Mutations in a minibinder against a DSBA-like protein

The target is a DSBA-like thioredoxin domain-containing protein from Rhodospirillales.

Target sequence: MGTLTKELIYVGDPMCSWCYGFAAAKKKLEDQCAGRAVTTLVVGGLHIDWTAPQDAERKKFLDTHWREIGERSGQPFKFDILERDDFVYNTEAACRAVVTARELEGNAVALSFFTYTQSAFYAENRDVTEDDILIDLADEFGFDKTRFAPLFTSEEMMQKTIMDFQFARRLGVNGFPTIVVNDKNGYAYLTVGFQDYNILEPVVEAWLTGALPDRLAAEQQGAHPG

Starting binder sequence: MPTLFERNKEDKAKFQELLANSQGWLAEARARRAELDDGDEEAKELDAKIARLEARIKNHKKTLKLLGKLIAIMDKGAGNAKAYHI

Backbone model:
């Protein structure tokens, strides 16, 4: 008989601005769950089929939007990449790099590499839409480049990345970040979007300790004792 | 797929029902116990039943208090979550 395992599923995109704003809370949730629940990474694919550079209106929107997130989250932003006329905001490659990290080293390492990739993009304005940049990031992070690069560019990783996108859709996730919990009561959304950790922490703590009701046990306790 | 907020609210309603039922059964057991002498075998059975119901009621109240706190916290955060949509 297997023991039922609690699972916290992070659904995000490494080039999603609210996901970057959520990075500190995400790390705190990972730490809170360590040794108590499995933490799983799923990439959702925010902009997977965009092919054109950002126009002036889009650049202005992103500039305002990133400033809002910086103010709310305290995360550092650089804005130089928004000034480029040739930047195509396609998130597929960055998603696939994270899926490749997960394939090589599992969810915990992939969650950390996800954060590293976010910081490279938002805090350093490295163009993580480019394969060469993503391979450099993997090398800097500690992956064996001779294993990472061929796997990252393989059809297998492209297909596994699409499987993540499909799984996110099957969970009903169409906005990032989203946190889904999975336990013996099934799947439930913890948050649909960025939320302050001080709101999330007591709910997650009650979930982790088993203080929230077990529905099977509650049905048994409802019977008349005699 | 529900939110944890929705799950907690459903659980609160269920435990409110469980509490009310247990309180009713406790009242019945106490009323019958009051009719019996201490040496009666039924009295011994009722004393055990009363103790179990008292423990159950205590646990239901503890659970309801926790659920109330969690619902309030999540309600306070409702509408403040920010997501970037596809």
């Amino acid at each position: 008989m297997g023991t039922l395992t609690k699972e916290l599923i992070y659904v995000g995109d490494p080039m999603c601005s609210w996901c970057y704003g959520f990075a500190a809370a995400k790390k705190k949730l990972e730490d809170q769950c360590a040794g108590r629940a499995v933490t799983t990474l799923v990439v959702g694919g925010l902009h997977i089929d965009w092919t054109a550079p950002q126009d002036a209106e889009r650049k202005k929107f992103l500039d305002t939007h990133w400033r809002e997130i910086g103010e709310r989250s305290g995360q550092p932003f650089k804005f130089d990449i928004l000034e480029r006329d040739d930047f195509v905001y396609n998130t597929e490659a960055a998603c696939r790099a994270v899926v490749t990290a997960r394939e090589l080293e599992g969810n915990a390492v992939a969650l950390s590499f996800f954060t590293y990739t976010q910081s490279a993009f938002y805090a350093e304005n490295r163009d993580v839409t480019e394969d060469d940049i993503l391979i450099d990031l993997a090398d800097e992070f500690g992956f064996d480049k001779t294993r990472f690069a061929p796997l990252f560019t393989s059809e297998e990783m492209m297909q596994k990345t699409i499987m993540d996108f499909q799984f996110a859709r099957r969970l009903g996730v169409n906005g990032f970040p989203t946190i889904v919990v999975n336990d013996k009561n099934g799947y439930a959304y913890l948050t649909v979007g960025f939320q302050d950790y001080n709101i999330l922490e007591p709910v997650v703590e009650a979930w982790l300790t088993g203080a929230l009701p077990d529905r099977l046990a509650a049905e048994q306790q409802g019977a008349h004792p005699g | 797929m529900p939110t944890l907020f929705e799950r907690n609210k459903e659980d609160k309603a269920k435990f409110q029902e469980l509490l009310a039922n247990s309180q009713g059964w406790l009242a019945e057991a106490r009323a019958r116990r009051a009719e019996l002498d201490d040496g009666d075998e039924e009295a011994k059975e009722l004393d055990a039943k009363i103790a179990r119901l008292e423990a159950r009621i205590k646990n239901h109240k503890k659970t309801l208090k926790l659920l109330g706190k969690l619902i309030a916290i999540m309600d306070k955060g409702a509408g403040n979550a920010k997501a970037y949509h596809i």

All structures are predictions, and every effect on binding is computed from them rather than measured.

1. With Leu4→Tyr, Arg7→Asp and Ile86→Leu, the variant is a much poorer predicted binder than the starting design, the first reference. The model cannot place it reliably, so its contacts are unknown. In the reference, Leu4 rests against target Val181, Ala188 and Leu190, Arg7 forms a salt bridge with target Asp183, and Ile86 lies against target Asn174 and Phe176. Aspartate at 7 could repel target Asp183, and tyrosine may crowd position 4, but neither effect is isolated.

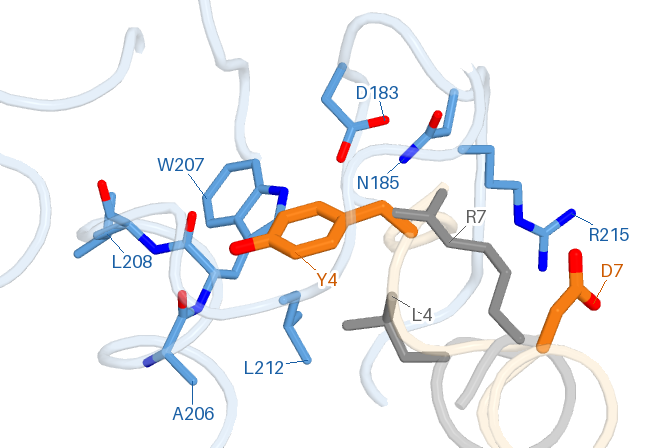
Leu4→Tyr and Arg7→Asp overlaid on the reference pose near target Asp183, Trp207 and Arg215, with old side chains gray, new ones orange and target residues blue. Throughout, dashed lines are the polar contacts of just the one model drawn; only those that persist from model to model count as bonds in the text.

2. Arg7→Ser, Glu28→Asp and Leu53→Val together lower predicted affinity. Serine is too short and uncharged to keep the salt bridge with target Asp183, and valine only grazes target Pro225, which leucine packed against. Position 28 had little contact to lose. Shortening 7 or 53 is the likelier cause.

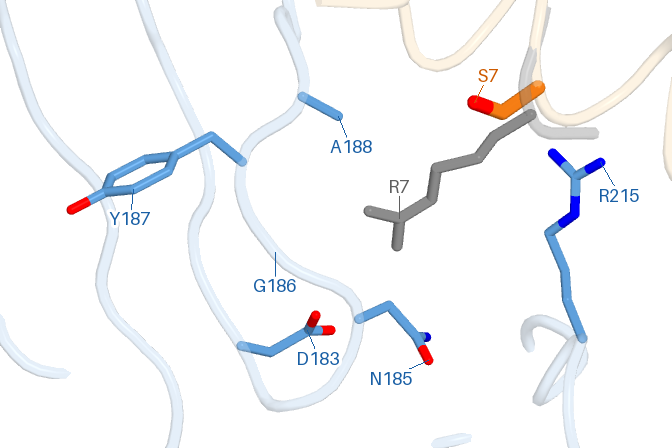
Arg7→Ser beside target Asp183, Asn185 and Ala188.

3. Tyr84→Gln leaves predicted affinity essentially unchanged. In the binder's C-terminal loop, glutamine gives up the ring's packing on target His65 and the hydrogen bond to target Arg58, but bonds to target Ser17. The backbone bond to target Phe176 remains. The new polar contacts appear to offset those lost.

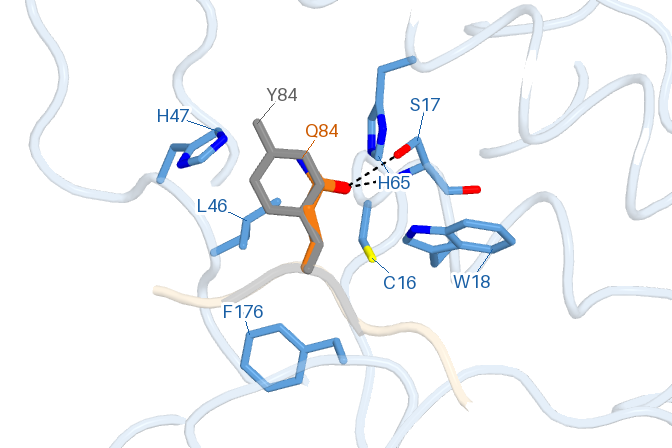
Tyr84→Gln among target Cys16, Ser17, Leu46 and His65.

4. Leu4→Met gives a much better predicted binder. At the start of the first helix, methionine keeps leucine's contacts with target Val181, Ala188 and Leu190 and the backbone bond to target Tyr189, while also reaching target Val203 and Trp207. Its longer, flexible chain probably fills this hydrophobic pocket between strand and helix more completely. This variant becomes the reference.

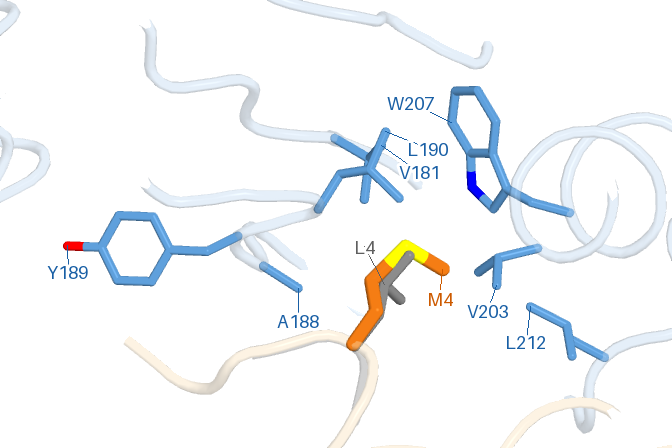
Leu4→Met among target Val181, Leu190, Val203 and Trp207.

5. The variant carrying Asn8→Trp, Trp25→Asn and His60→Thr is less likely to bind, by the model. Trp8 gains packing on target Val203 and Leu212. However, Asn25 cannot replace the broad ring that lay along target Ala223, His224 and Pro225, and Thr60 loses the hydrogen bond to target Gln221. These losses near the target's C-terminus may outweigh the gain.

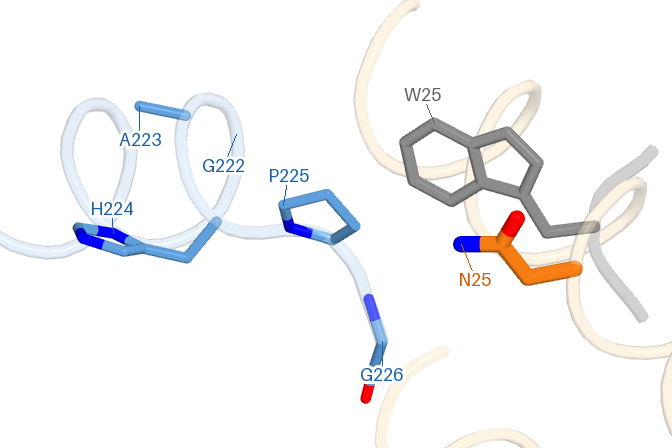
Trp25→Asn beside target Ala223, His224 and Pro225.

6. Predicted affinity is higher with Phe15→Tyr, Leu18→Phe and Thr63→Ile. On the first helix, Tyr15 stays on target Pro213 and trades target Ala218 for Gln221, while Phe18 extends from target Ala218 to Gln221 and Gly222. On the second helix, Ile63 offers target Pro213 a more nonpolar partner. Binder Arg7 also exchanges its salt bridge for hydrogen bonds to the backbone of target Asn185 and Tyr187. Fuller packing plausibly explains the gain, though no mutation can be credited alone. All three enter the reference, joining Met4.

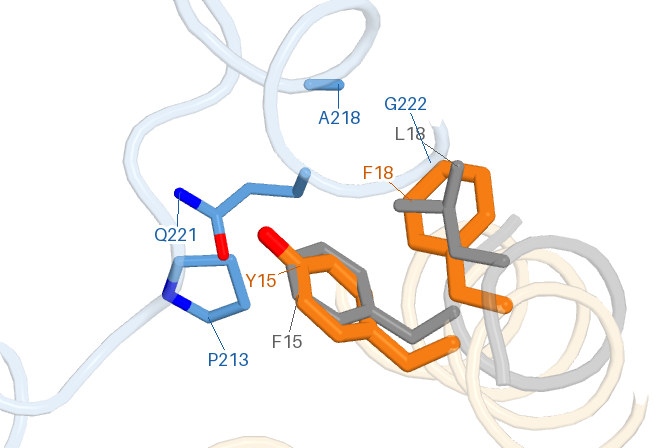
Leu18→Phe and Phe15→Tyr against target Pro213, Ala218, Gln221 and Gly222.

7. Met1→Ile makes the design far less likely to bind, by the model. The binder's first residue still touches target Leu171, Tyr187, Ala188 and Tyr189, but no longer reaches target Val180. The shorter, branched side chain probably leaves part of this site unfilled, although the penalty is large for so small a change in contacts.

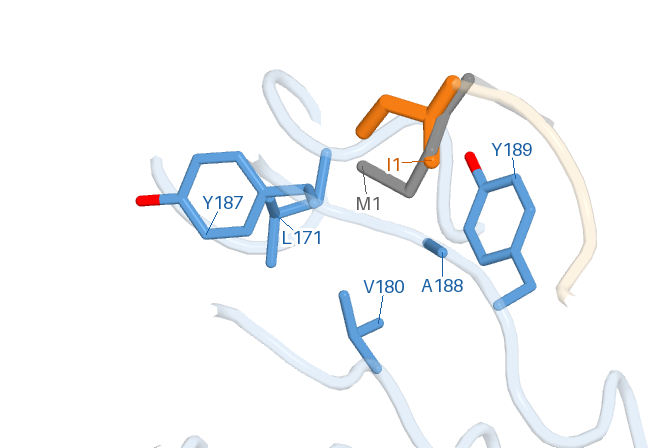
Met1→Ile among target Leu171, Val180, Tyr187 and Tyr189.

8. Combining Met1→Ile with Ile63→Thr and Tyr84→His yields a poorer predicted binder. Ile1 again misses target Val180, while Thr63 still meets target Pro213. His84 swaps the hydrogen bond to target Arg58 for one to Ser17 and adds packing on target Cys16 and Trp18. The decline is smaller than for Met1→Ile alone, so the other two mutations may jointly compensate in part.

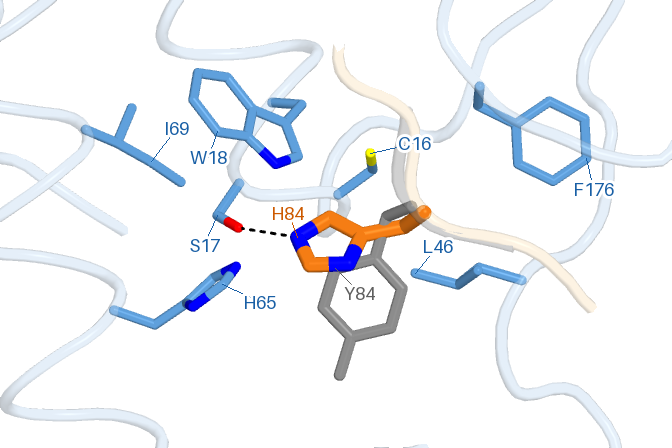
Tyr84→His among target Cys16, Ser17, Trp18 and His65.

9. Lys49→Gln, His60→Phe and His85→Arg lower predicted affinity sharply. Gln49 finds a hydrogen bond to the backbone of target Pro225. Phe60 still touches target Gln221 but has no polar atom to bond with it. Arg85 makes only glancing contact with the loop at target Asn174 and Gly175, where histidine bonded to the backbone. The two lost histidine bonds are plausible causes, and binder Arg7 also loses its bonds to the target backbone.

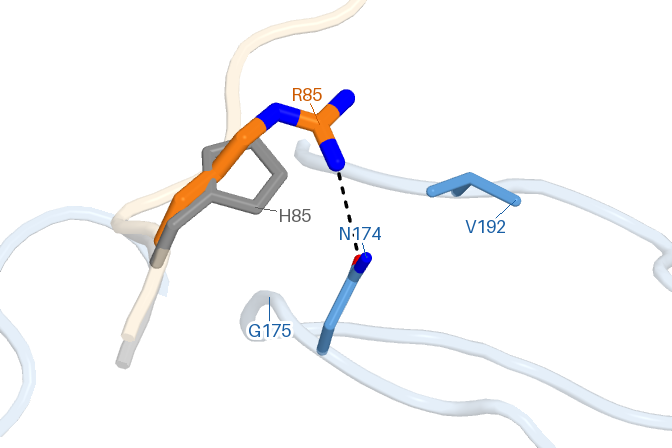
His85→Arg beside target Asn174 and Gly175.

10. With Ile73→Val, Ala81→Val and Lys82→His, the variant is about as likely to bind as the reference, by the model. Val73 retains target Ile199 and Pro202, and Val81 retains target Gly193. His82 keeps both the packing on target Trp18 and the backbone bond to target Phe194, which requires no particular side chain. These preserved contacts fit the neutral result, and the reference is retained.

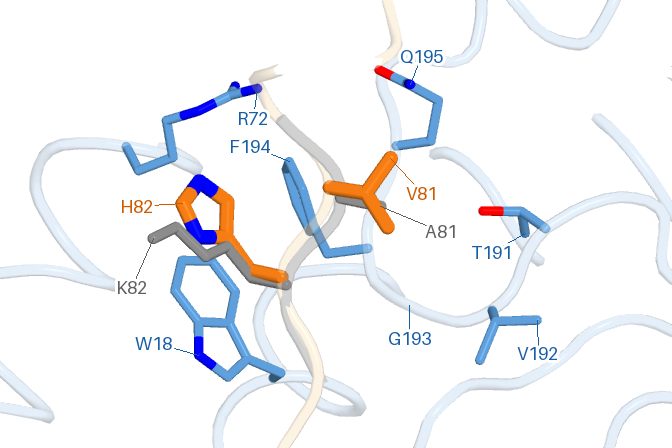
Lys82→His and Ala81→Val near target Trp18, Gly193 and Phe194.

11. Tyr84→Gln, now on the current reference, again gives a comparable predicted binder. Hydrogen bonds to target Ser17 replace the contacts with target Arg58 and His65, while those with target Leu46 and Phe176 persist. An aromatic ring seems unnecessary here, and the mutation is not carried forward.

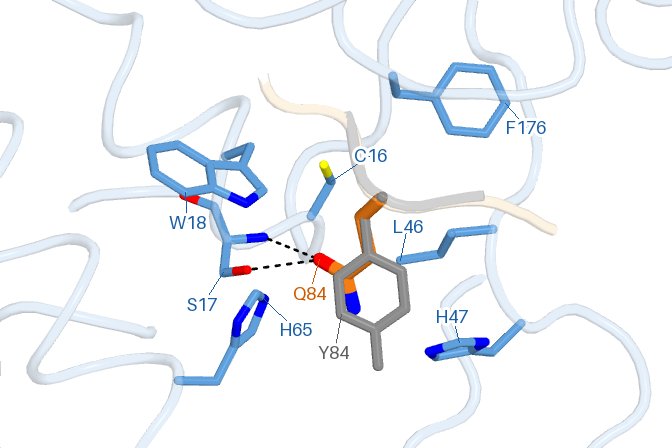
Tyr84→Gln near target Ser17, Leu46, His65 and Phe176.

12. Predicted affinity is lower with Arg56→Glu. Arginine on the second helix hydrogen-bonds to the backbone of target Ala223. Glutamate is shorter, cannot donate to a backbone carbonyl and makes no lasting contact. Binder Lys49 and Leu53 also lose their packing on target Pro225, suggesting that Arg56 helps hold the target's tail in place.

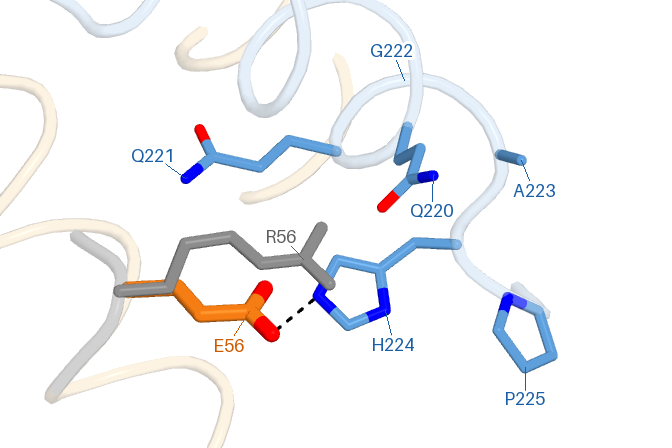
Arg56→Glu beside target Gln221, Ala223 and Pro225.

13. Met1→Ile, Tyr15→Phe and His60→Phe produce a far poorer predicted binder. Ile1 once more lacks target Val180, Phe15 shifts from target Gln221 to Ala218, and Phe60 loses the bond to target Gln221 and rests on Gly222. Met1→Ile alone causes a decline of this kind, so the cost of the other two remains uncertain.

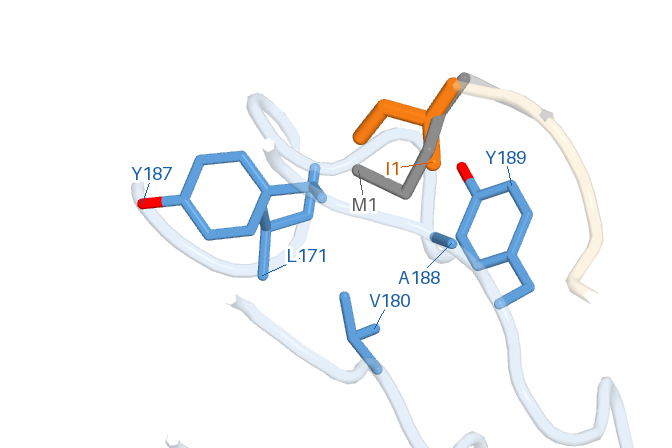
Met1→Ile near target Leu171, Val180 and Ala188.

14. Arg52→Gly has no appreciable effect on predicted affinity. Removing this side chain from the second helix eliminates a hydrogen bond to the backbone of target Pro225. That bond, near the very end of the target chain, is probably exposed to water and worth little. The reference keeps Arg52.

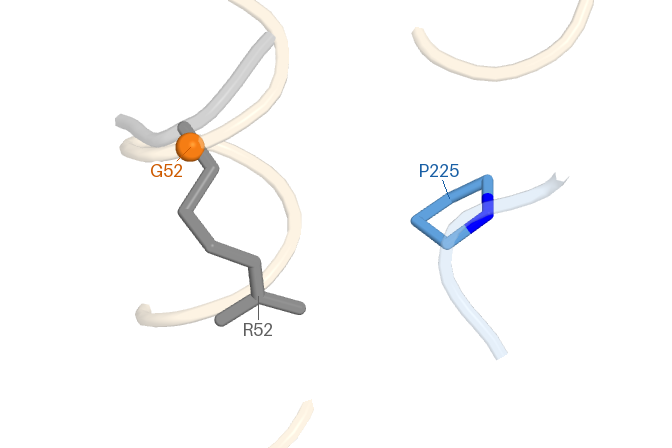
Arg52→Gly beside target Pro225.

15. The model finds the variant with Met1→Phe, Leu70→Tyr and Asn80→Glu much less likely to bind. No dependable arrangement of the complex emerges. In the reference, Met1 occupies the site around target Val180, Leu70 lies against target Pro202 and Val203, and the backbone of Asn80 bonds to target Arg72. Rigid rings may fit poorly at the two nonpolar sites, but there are no new contacts to confirm this.

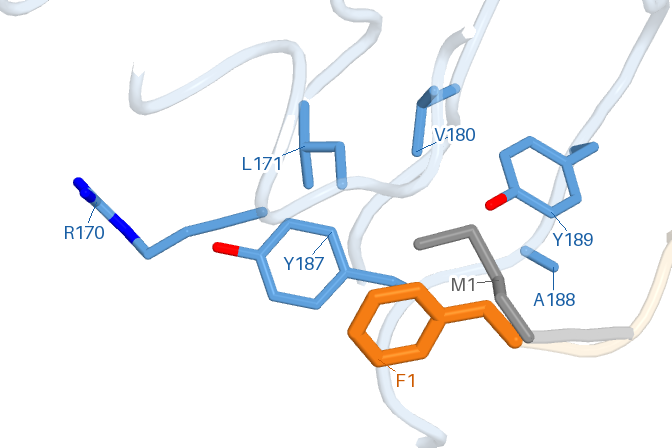
Met1→Phe near target Leu171, Val180 and Tyr189.

16. Arg7→Asn, Phe18→Thr and Arg56→Asn give much lower predicted affinity. Asn7 contacts target Arg215 but loses the bonds to target Asn185 and Tyr187. Thr18 keeps only target Gly222 of its three partners, and Asn56 no longer reaches target Ala223. Each side chain is shorter than the one it replaces, and the lost reach probably adds up.

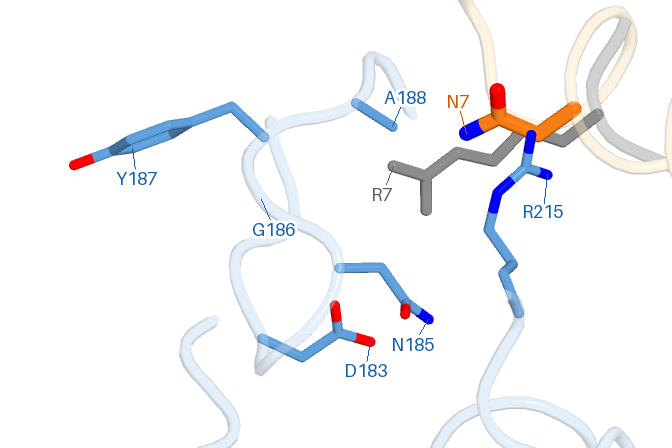
Arg7→Asn near target Asn185, Tyr187 and Arg215.

17. Asp11→Glu, Lys49→Arg and His85→Thr make a much poorer predicted binder. Despite keeping its charge, Glu11 loses the salt bridge with target Arg215 and the packing on target Pro213, suggesting that length matters here. Thr85 loses the bond to the backbone of target Asn174, and binder Arg7 loses its backbone partners too. Arg49 still packs against target Pro225, making 11 and 85 the likelier sources.

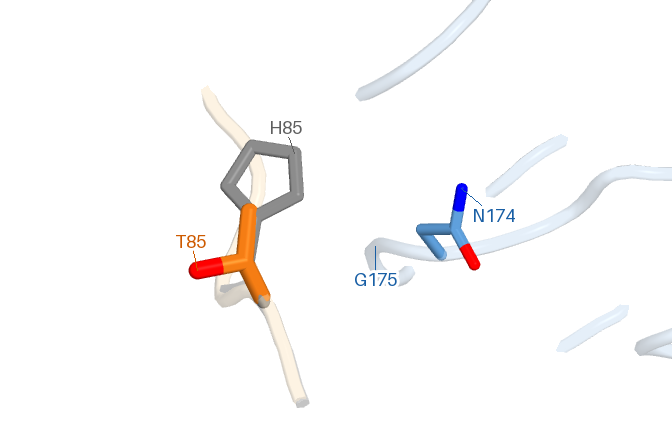
His85→Thr beside target Asn174 and Gly175.

The best design is variant 6, which carries Leu4→Met, Phe15→Tyr, Leu18→Phe and Thr63→Ile and is a much better predicted binder than the starting design.

Final binder sequence: MPTMFERNKEDKAKYQEFLANSQGWLAEARARRAELDDGDEEAKELDAKIARLEARIKNHKKILKLLGKLIAIMDKGAGNAKAYHI

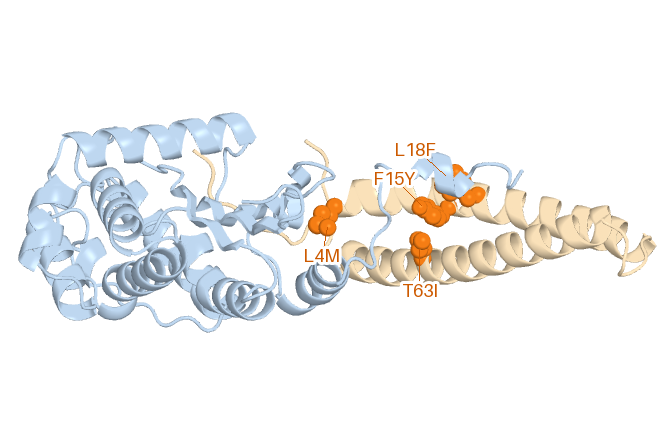
The final complex, with the target pale blue, the binder pale orange and side chains that differ from the start as orange spheres.

The predictions most clearly favor long, flexible, nonpolar side chains at the binder's N-terminus: Met1 reaching target Val180, and Met4 reaching target Val203 and Trp207. Along the target's C-terminal stretch, they favor Arg56 bonding to the backbone. Evidence from combined mutations also supports rings at binder positions 15, 18 and 25, nonpolar Ile63, and the polar contacts of binder Arg7, Asp11, His60 and His85.

Binder positions 52 and 84 are more forgiving, as are 73, 81 and 82 under the mutations tried. The predictions argue against branching at position 1, an acidic residue at 56, and combinations that shorten the side chains contacting the target's tail or remove the hydrogen bonds of binder His60 and His85.